# Reading side-chain swaps in a nanobody against a CdiI immunity protein

The target is a CdiI immunity protein domain-containing protein from Alphaproteobacteria.

Target sequence: MRASPEFLKFGRWFMQDISGGAPTLDEMYDFVLNLFRGEERVRLRQFIDRALREASDETLKGLWKETDADIYFPTAQDLRAFLTGARDRL

Starting nanobody, numbered sequentially rather than by an antibody scheme: QVQLVEYGGGSVQAGGYLRLSCVASGSISSFAEMGWYRQAPGKERELVASILSDGDPSYADSVKGRFTISRDNAKNTVYLQMNSLKPEDTAVYYCAALRRLGYMEFYWGQGTQVTVSS

Predicted complex (target, then binder):
């Protein structure tokens, strides 16, 4: 399974260090996911949903690495919880 | 570093209108998204409207048809036109902005009070 263009775009927004004010996780989801409109939003949701259902823990960590995101997930379960939160808002 | 300052808050009777402005201390053309949140007493802060760099707006269901977001890059300003105001629109309104220039950057304004009396 390879990361979709939408998943790459999504993951690149997530960083541990934030310039300016500090948003909550919900506010980060709001703004980042709201960048995805129309068909792009649908494709992002479909990809995350498929990855959560079909990818092994190792495959899912690999998909996240493909995004070059700065955020660190200590376990695959933490990554799954994060992606579930995003999927549920799409 | 960018500062966001909200203007245009105040008190109005139900059915009235207000126009909020969010003025940035620097160029807003680099922000992927700007928008308005609101927080009523005892409630969590909620997204009201946002606008992408290409001008594509989005609205919460509770404000669709009544509120309009727009941006003016030349003035580094984002507007929220609020029509047909209701008492449930009473809240502090916050401007927010998101961009990625190497790092993810989130900016919040200090907020402006909107009070709608019946």
């Amino acid at each position: 399974m390879r990361a979709s263009p939408e998943f790459l775009k999504f993951g690149r927004w997530f960083m541990q260090d934030i310039s300016g004010g500090a948003p909550t996780l919900d506010e980060m989801y709001d703004f980042v996911l709201n960048l995805f409109r129309g068909e792009e939003r649908v494709r992002l949701r479909q990809f995350i949903d498929r990855a959560l259902r079909e990818a092994s823990d190792e495959t899912l960590k690999g998909l996240w690495k493909e995004t070059d995101a700065d955020i660190y997930f200590p376990t695959a379960q933490d990554l799954r919880a994060f992606l579930t939160g995003a999927r549920d808002r799409l | 570093q960018v500062q966001l300052v909200e203007y245009g808050g105040g008190s109005v009777q139900a059915g009235g209108y207000l126009r909020l402005s969010c003025v940035a201390s620097g160029s807003i053309s680099s922000f992927a998204e700007m928008g308005w949140y609101r927080q009523a007493p005892g409630k969590e802060r909620e997204l009201v409207a946002s606008i992408l760099s290409d001008g594509d707006p989005s609205y919460a269901d509770s404000v669709k048809g009544r509120f309009t977001i727009s941006r003016d890059n030349a003035k580094n300003t984002v507007y929220l036109q609020m029509n047909s105001l209701k008492p449930e629109d009473t809240a502090v309104y916050y401007c927010a902005a998101l961009r990625r220039l190497g790092y993810m950057e989130f900016y919040w304004g200090q907020g402006t009070q909107v009070t709608v009396s019946s």

All structures here are computed, so every effect on binding is a prediction, not a measurement.

## CDR3 and CDR1 against target Trp13 and Phe31

R100G+Y103F, in CDR3, is predicted to bind more weakly than the starting design, which remains the incumbent. Binder Arg100 rests against target Trp13, and glycine has no side chain to maintain that packing. Binder residue 103 only trades a glancing contact with target Met15 for one with Gln16. Uncovering the tryptophan is the likelier cost, though the swaps are not separated.

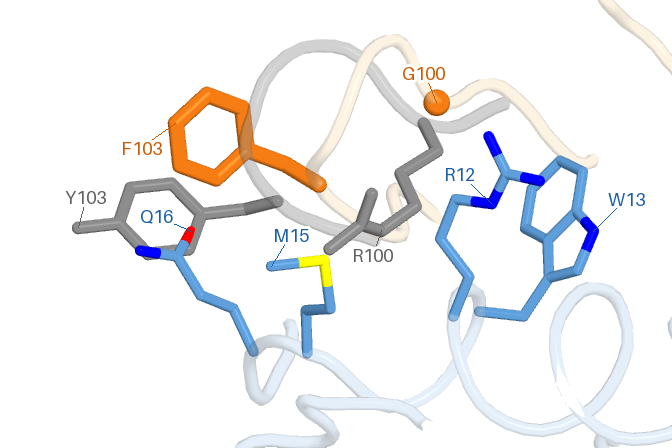
R100G+Y103F near target Arg12, Trp13, Met15 and Gln16, with old side chains gray, new ones orange and target residues blue. The close-ups each come from a single predicted structure, whose polar contacts are dashed; some don't hold up in repeat predictions, and the text doesn't count them.

L98H is strongly disfavored by the calculation. Binder Leu98, in CDR3, lies against target Trp13 and Phe31, while the mutant cannot be placed reliably. A rigid, polar imidazole probably suits this greasy patch poorly.

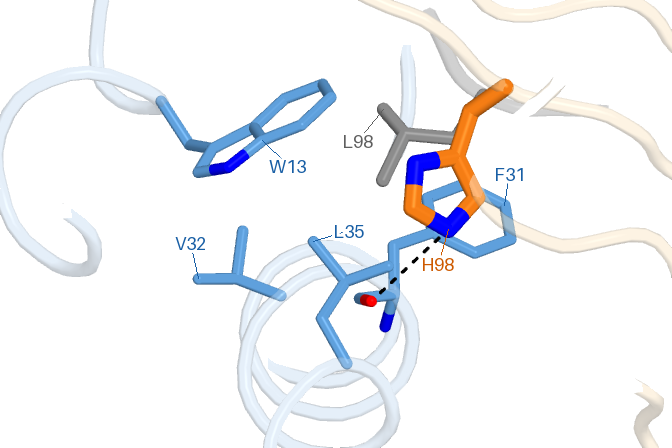
L98H beside target Trp13, Phe31, Val32 and Leu35.

E33Q+L98M is predicted to stabilize the complex and becomes the incumbent. Binder Met98 keeps leucine's partners and also reaches target Val32 and Leu35, as a longer, more flexible chain can. In CDR1, Gln33 removes a charge beside target Phe31 and Leu35, hydrogen-bonds to the Phe31 backbone and meets Asn34. Binder Tyr37 meanwhile shifts its hydrogen bond from target Asp30 to the Glu27 backbone. Either swap could supply the gain.

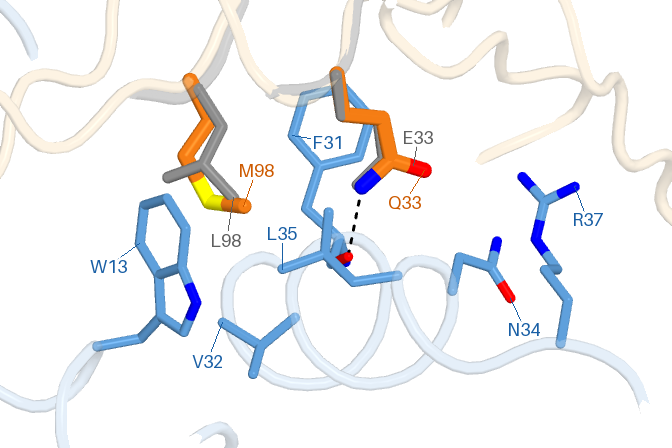
E33Q+L98M among target Trp13, Phe31, Val32, Asn34 and Leu35.

With M98E, the nanobody is far less likely to bind, by the model, and no dependable complex emerges. Glutamate has roughly methionine's reach, but would presumably have to bury a charge among the target's hydrophobic side chains.

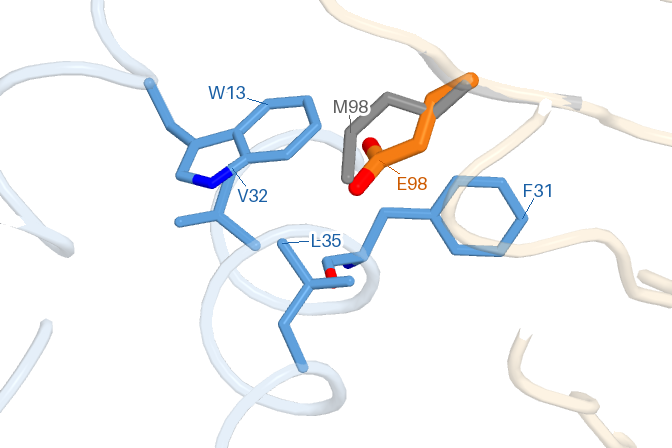
M98E facing target Trp13, Phe31, Val32 and Leu35.

G35N+A96D is predicted to be very damaging. In the incumbent, Gly35 of CDR1 grazes target Phe31 and Ala96 of CDR3 sits against it. The mutant's placement is uncertain, but larger, polar groups plausibly crowd that ring.

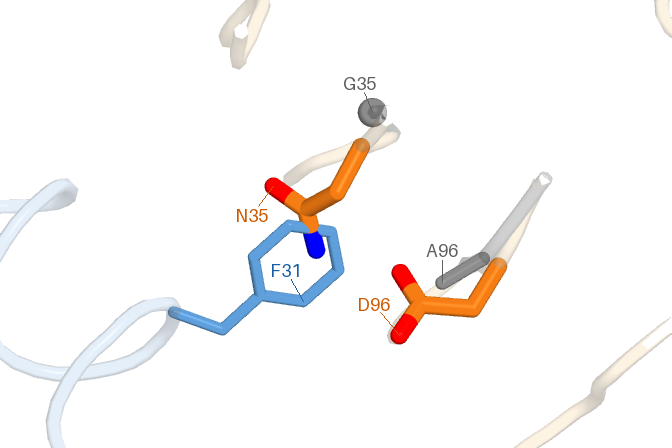
G35N+A96D around target Phe31, with the mutant overlaid on the incumbent's pose.

## CDR2 at target Arg37, and the neighboring hydrophobic patch

The calculation heavily disfavors L52Y+D56Y. Binder Leu52 leans on target Leu35 and Arg37, while binder Asp56 makes a salt bridge and a backbone hydrogen bond with that arginine. The mutant has no trustworthy arrangement to inspect, so added bulk and lost charge both remain suspects.

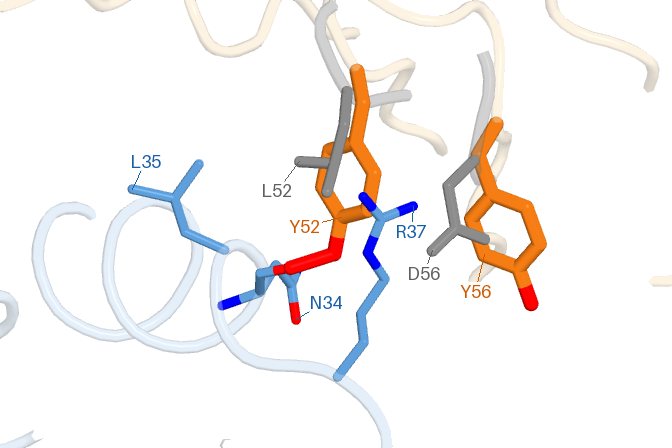
L52Y+D56Y near target Asn34, Leu35 and Arg37.

D56S+M98I is predicted to bind much more weakly. Binder Ser56 keeps the backbone hydrogen bond to target Arg37 but loses the salt bridge. Binder Ile98, shorter and branched near the backbone, gives up packing against target Val32 and Leu35, and binder Tyr37 lets go of target Glu27. A new hydrogen bond from binder Ser50 to target Arg37 apparently cannot compensate.

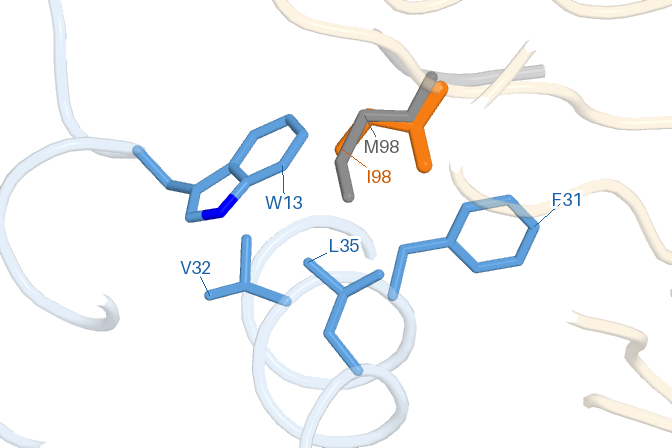
M98I against target Trp13, Phe31, Val32 and Leu35.

## CDR3 along the target's Met15 to Pro23 loop

Y103L is predicted to be tolerated, with little change, and the incumbent stays. Both side chains merely brush target Met15, suggesting that this position bears little load.

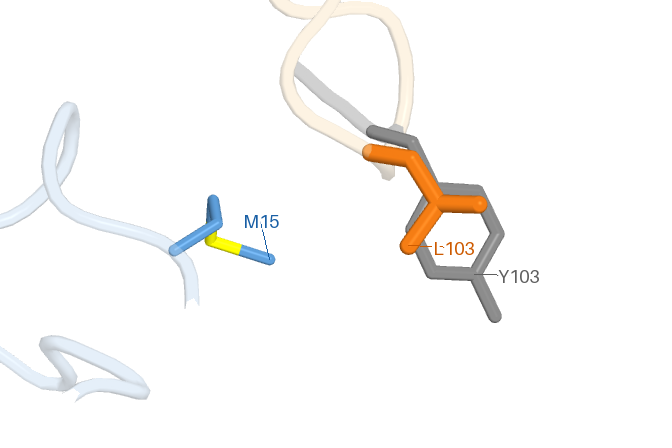
Y103L next to target Met15.

Y103N+F106W is predicted to bind more tightly and takes over as incumbent. Binder Trp106 preserves the backbone-to-backbone hydrogen bonds with target Ser19 and Gly21 and the packing against Pro23 and Phe31, while its larger ring also reaches Met28. Binder Asn103 stays peripheral. The indole is a tempting explanation, but this pair cannot assign the credit.

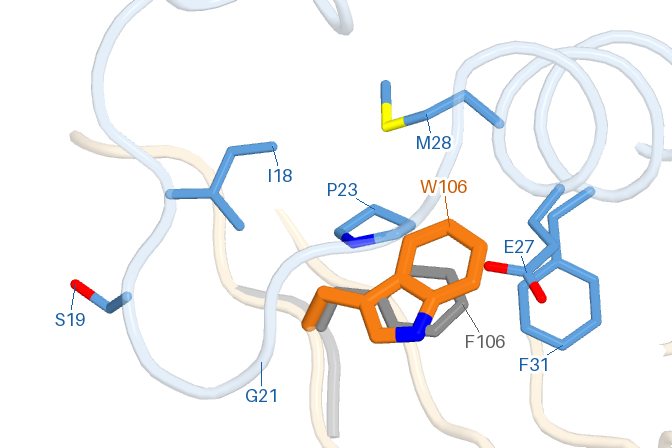
F106W among target Ser19, Gly21, Pro23, Met28 and Phe31.

## The target's helical face and its rim

L52T, in CDR2, is favored by the calculation and is carried forward. Leucine's packing against target Leu35 and Arg37 gives way to faint contacts with those residues and Asn34. The contacts do not explain the gain, although a smaller, more polar residue may sit more easily at this rim.

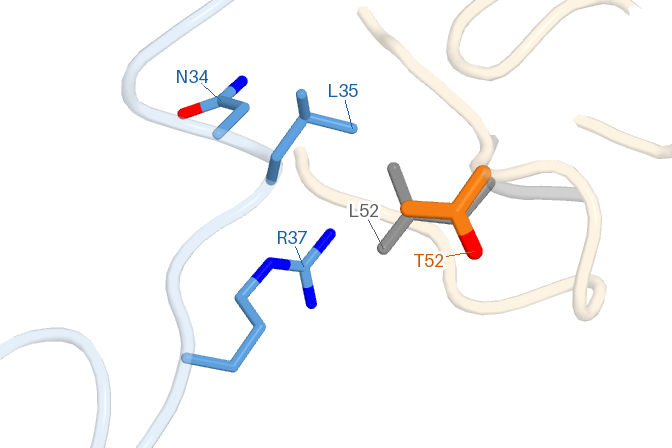
L52T beside target Asn34, Leu35 and Arg37.

M98A+R100W is predicted to destabilize the complex severely. Binder Ala98 still meets target Trp13 and Phe31 but falls short of Val32 and Leu35. In the incumbent, Arg100 covers target Trp13 and hydrogen-bonds to the Arg12 backbone, despite the like charges. Tryptophan removes that repulsion and lies against target Arg12 and Met15, but sacrifices both the hydrogen bond and the Trp13 contact. Either swap could be costly.

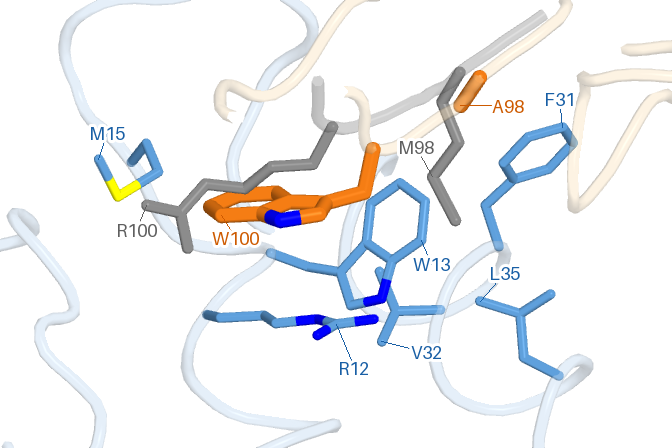
M98A+R100W with target Arg12, Trp13, Met15, Phe31, Val32 and Leu35.

By the model, T52Q+M98L is much less likely to bind. Binder Gln52 gains a hydrogen bond to the backbone of target Asn34 and closer contact with Leu35 and Arg37, while binder Leu98 retreats from target Val32 and Leu35. That retreat recurs with isoleucine and alanine, which points to methionine's reach as important, though each case has a companion swap. Renewed bulk at position 52 may also hurt.

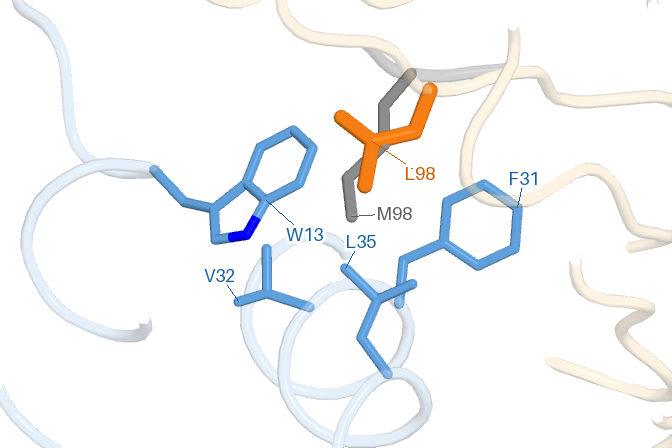
M98L beside target Trp13, Phe31, Val32 and Leu35.

## Contacts around target Ser19, Phe31 and Arg37

For A96S+E105L, both in CDR3, the predicted damage is large. Binder Ala96 adjoins target Phe31, and binder Glu105 lies along target Ser19. The mutant yields no reliable geometry, so a hydroxyl beside the ring and a hydrophobe beside the polar loop are only possible causes.

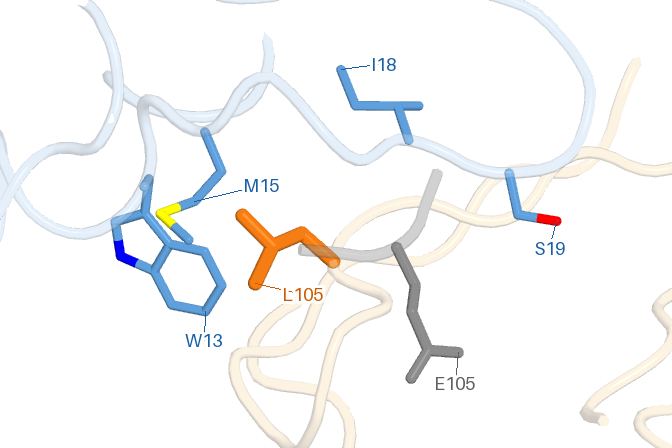
E105L near target Trp13, Met15, Ile18 and Ser19.

D56S+W106F comes out about neutral in the calculation and is not adopted. Binder residue 56 loses its salt bridge and backbone hydrogen bond to target Arg37, and binder residue 106 loses target Met28. Binder Ser58 picks up a hydrogen bond to that arginine and contact with target Asn34, perhaps compensating. Neither the salt bridge nor the indole looks essential, which casts more suspicion on isoleucine in D56S+M98I.

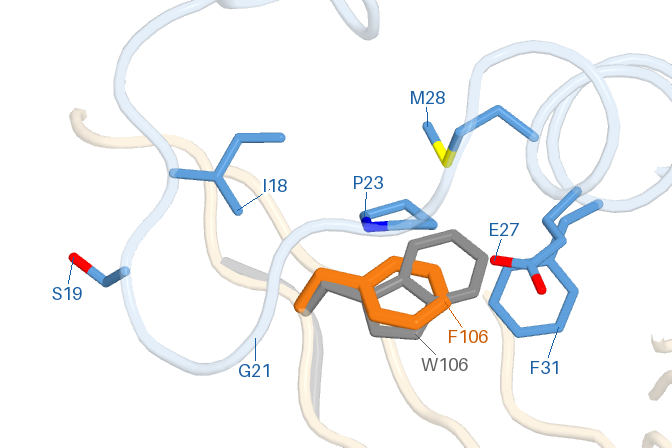
W106F among target Ser19, Gly21, Pro23, Met28 and Phe31.

W106I is predicted to bind far more weakly, leaving the binding mode unresolved. Both tryptophan and phenylalanine here span target Pro23 and Phe31 while their backbone pairs with the target's loop. Short, branched isoleucine probably cannot replace that flat aromatic surface.

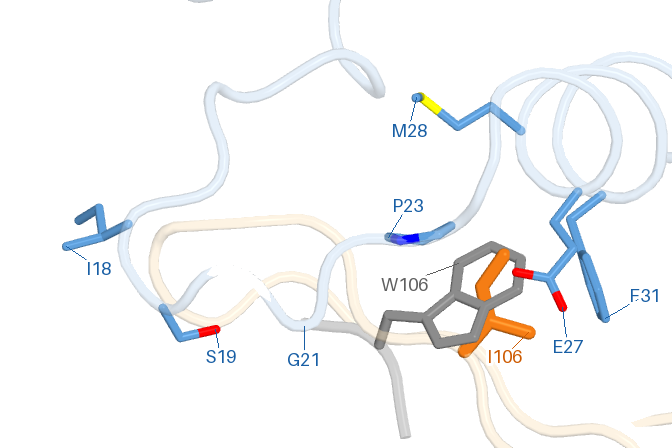
W106I with target Ser19, Gly21, Pro23, Met28 and Phe31.

D56L+R99Y is sharply disfavored by the calculation. Leucine cannot reproduce binder Asp56's charge pairing with target Arg37, and binder Arg99, in CDR3, only skims target Trp13 before the swap. Without a credible mutant structure the cause stays open. Since serine can be tolerated at 56, the lost salt bridge alone seems insufficient.

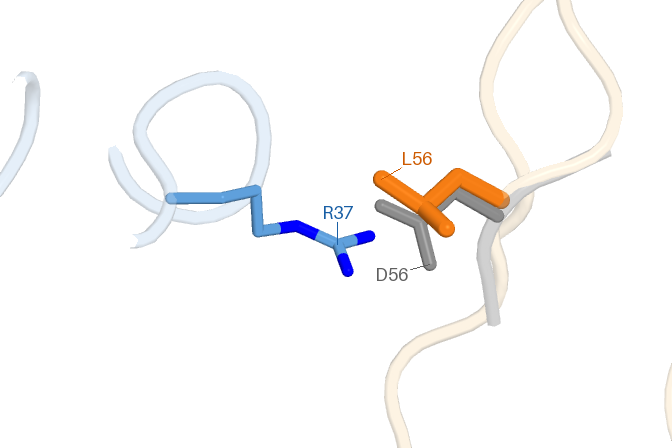
D56L beside target Arg37.

## What this target wants from a binder

The best design carries E33Q+L52T+L98M+Y103N+F106W. It is predicted to bind far more tightly than the start, with a confidently modeled interface.

Final sequence: QVQLVEYGGGSVQAGGYLRLSCVASGSISSFAQMGWYRQAPGKERELVASITSDGDPSYADSVKGRFTISRDNAKNTVYLQMNSLKPEDTAVYYCAAMRRLGNMEWYWGQGTQVTVSS

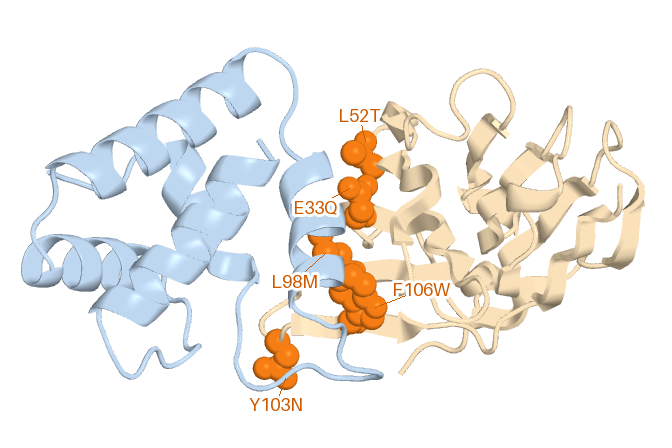
The final complex, with the target pale blue, the binder pale orange and side chains that differ from the start as orange spheres.

The predictions favor close hydrophobic coverage of target Trp13, Phe31, Val32 and Leu35. Among the residues tried, flexible methionine at binder position 98 does this best, accompanied by neutral Gln33, small Gly35 and Ala96, and Arg100 across target Trp13. They also favor an aromatic ring at binder position 106, whose backbone joins that of Met104 in pairing with the target's loop around Ser19.

At the rim, the model prefers threonine to leucine at binder position 52 and accepts variety at 103. Target Arg37 appears to want a polar partner, whether binder Asp56 or a nearby serine.

The predictions argue against polar or shorter side chains at binder position 98 and isoleucine at 106. Less certainly, because those swaps come in pairs, they discourage polar replacements at 35 and 96, removing Arg100, and bulky hydrophobes at 56.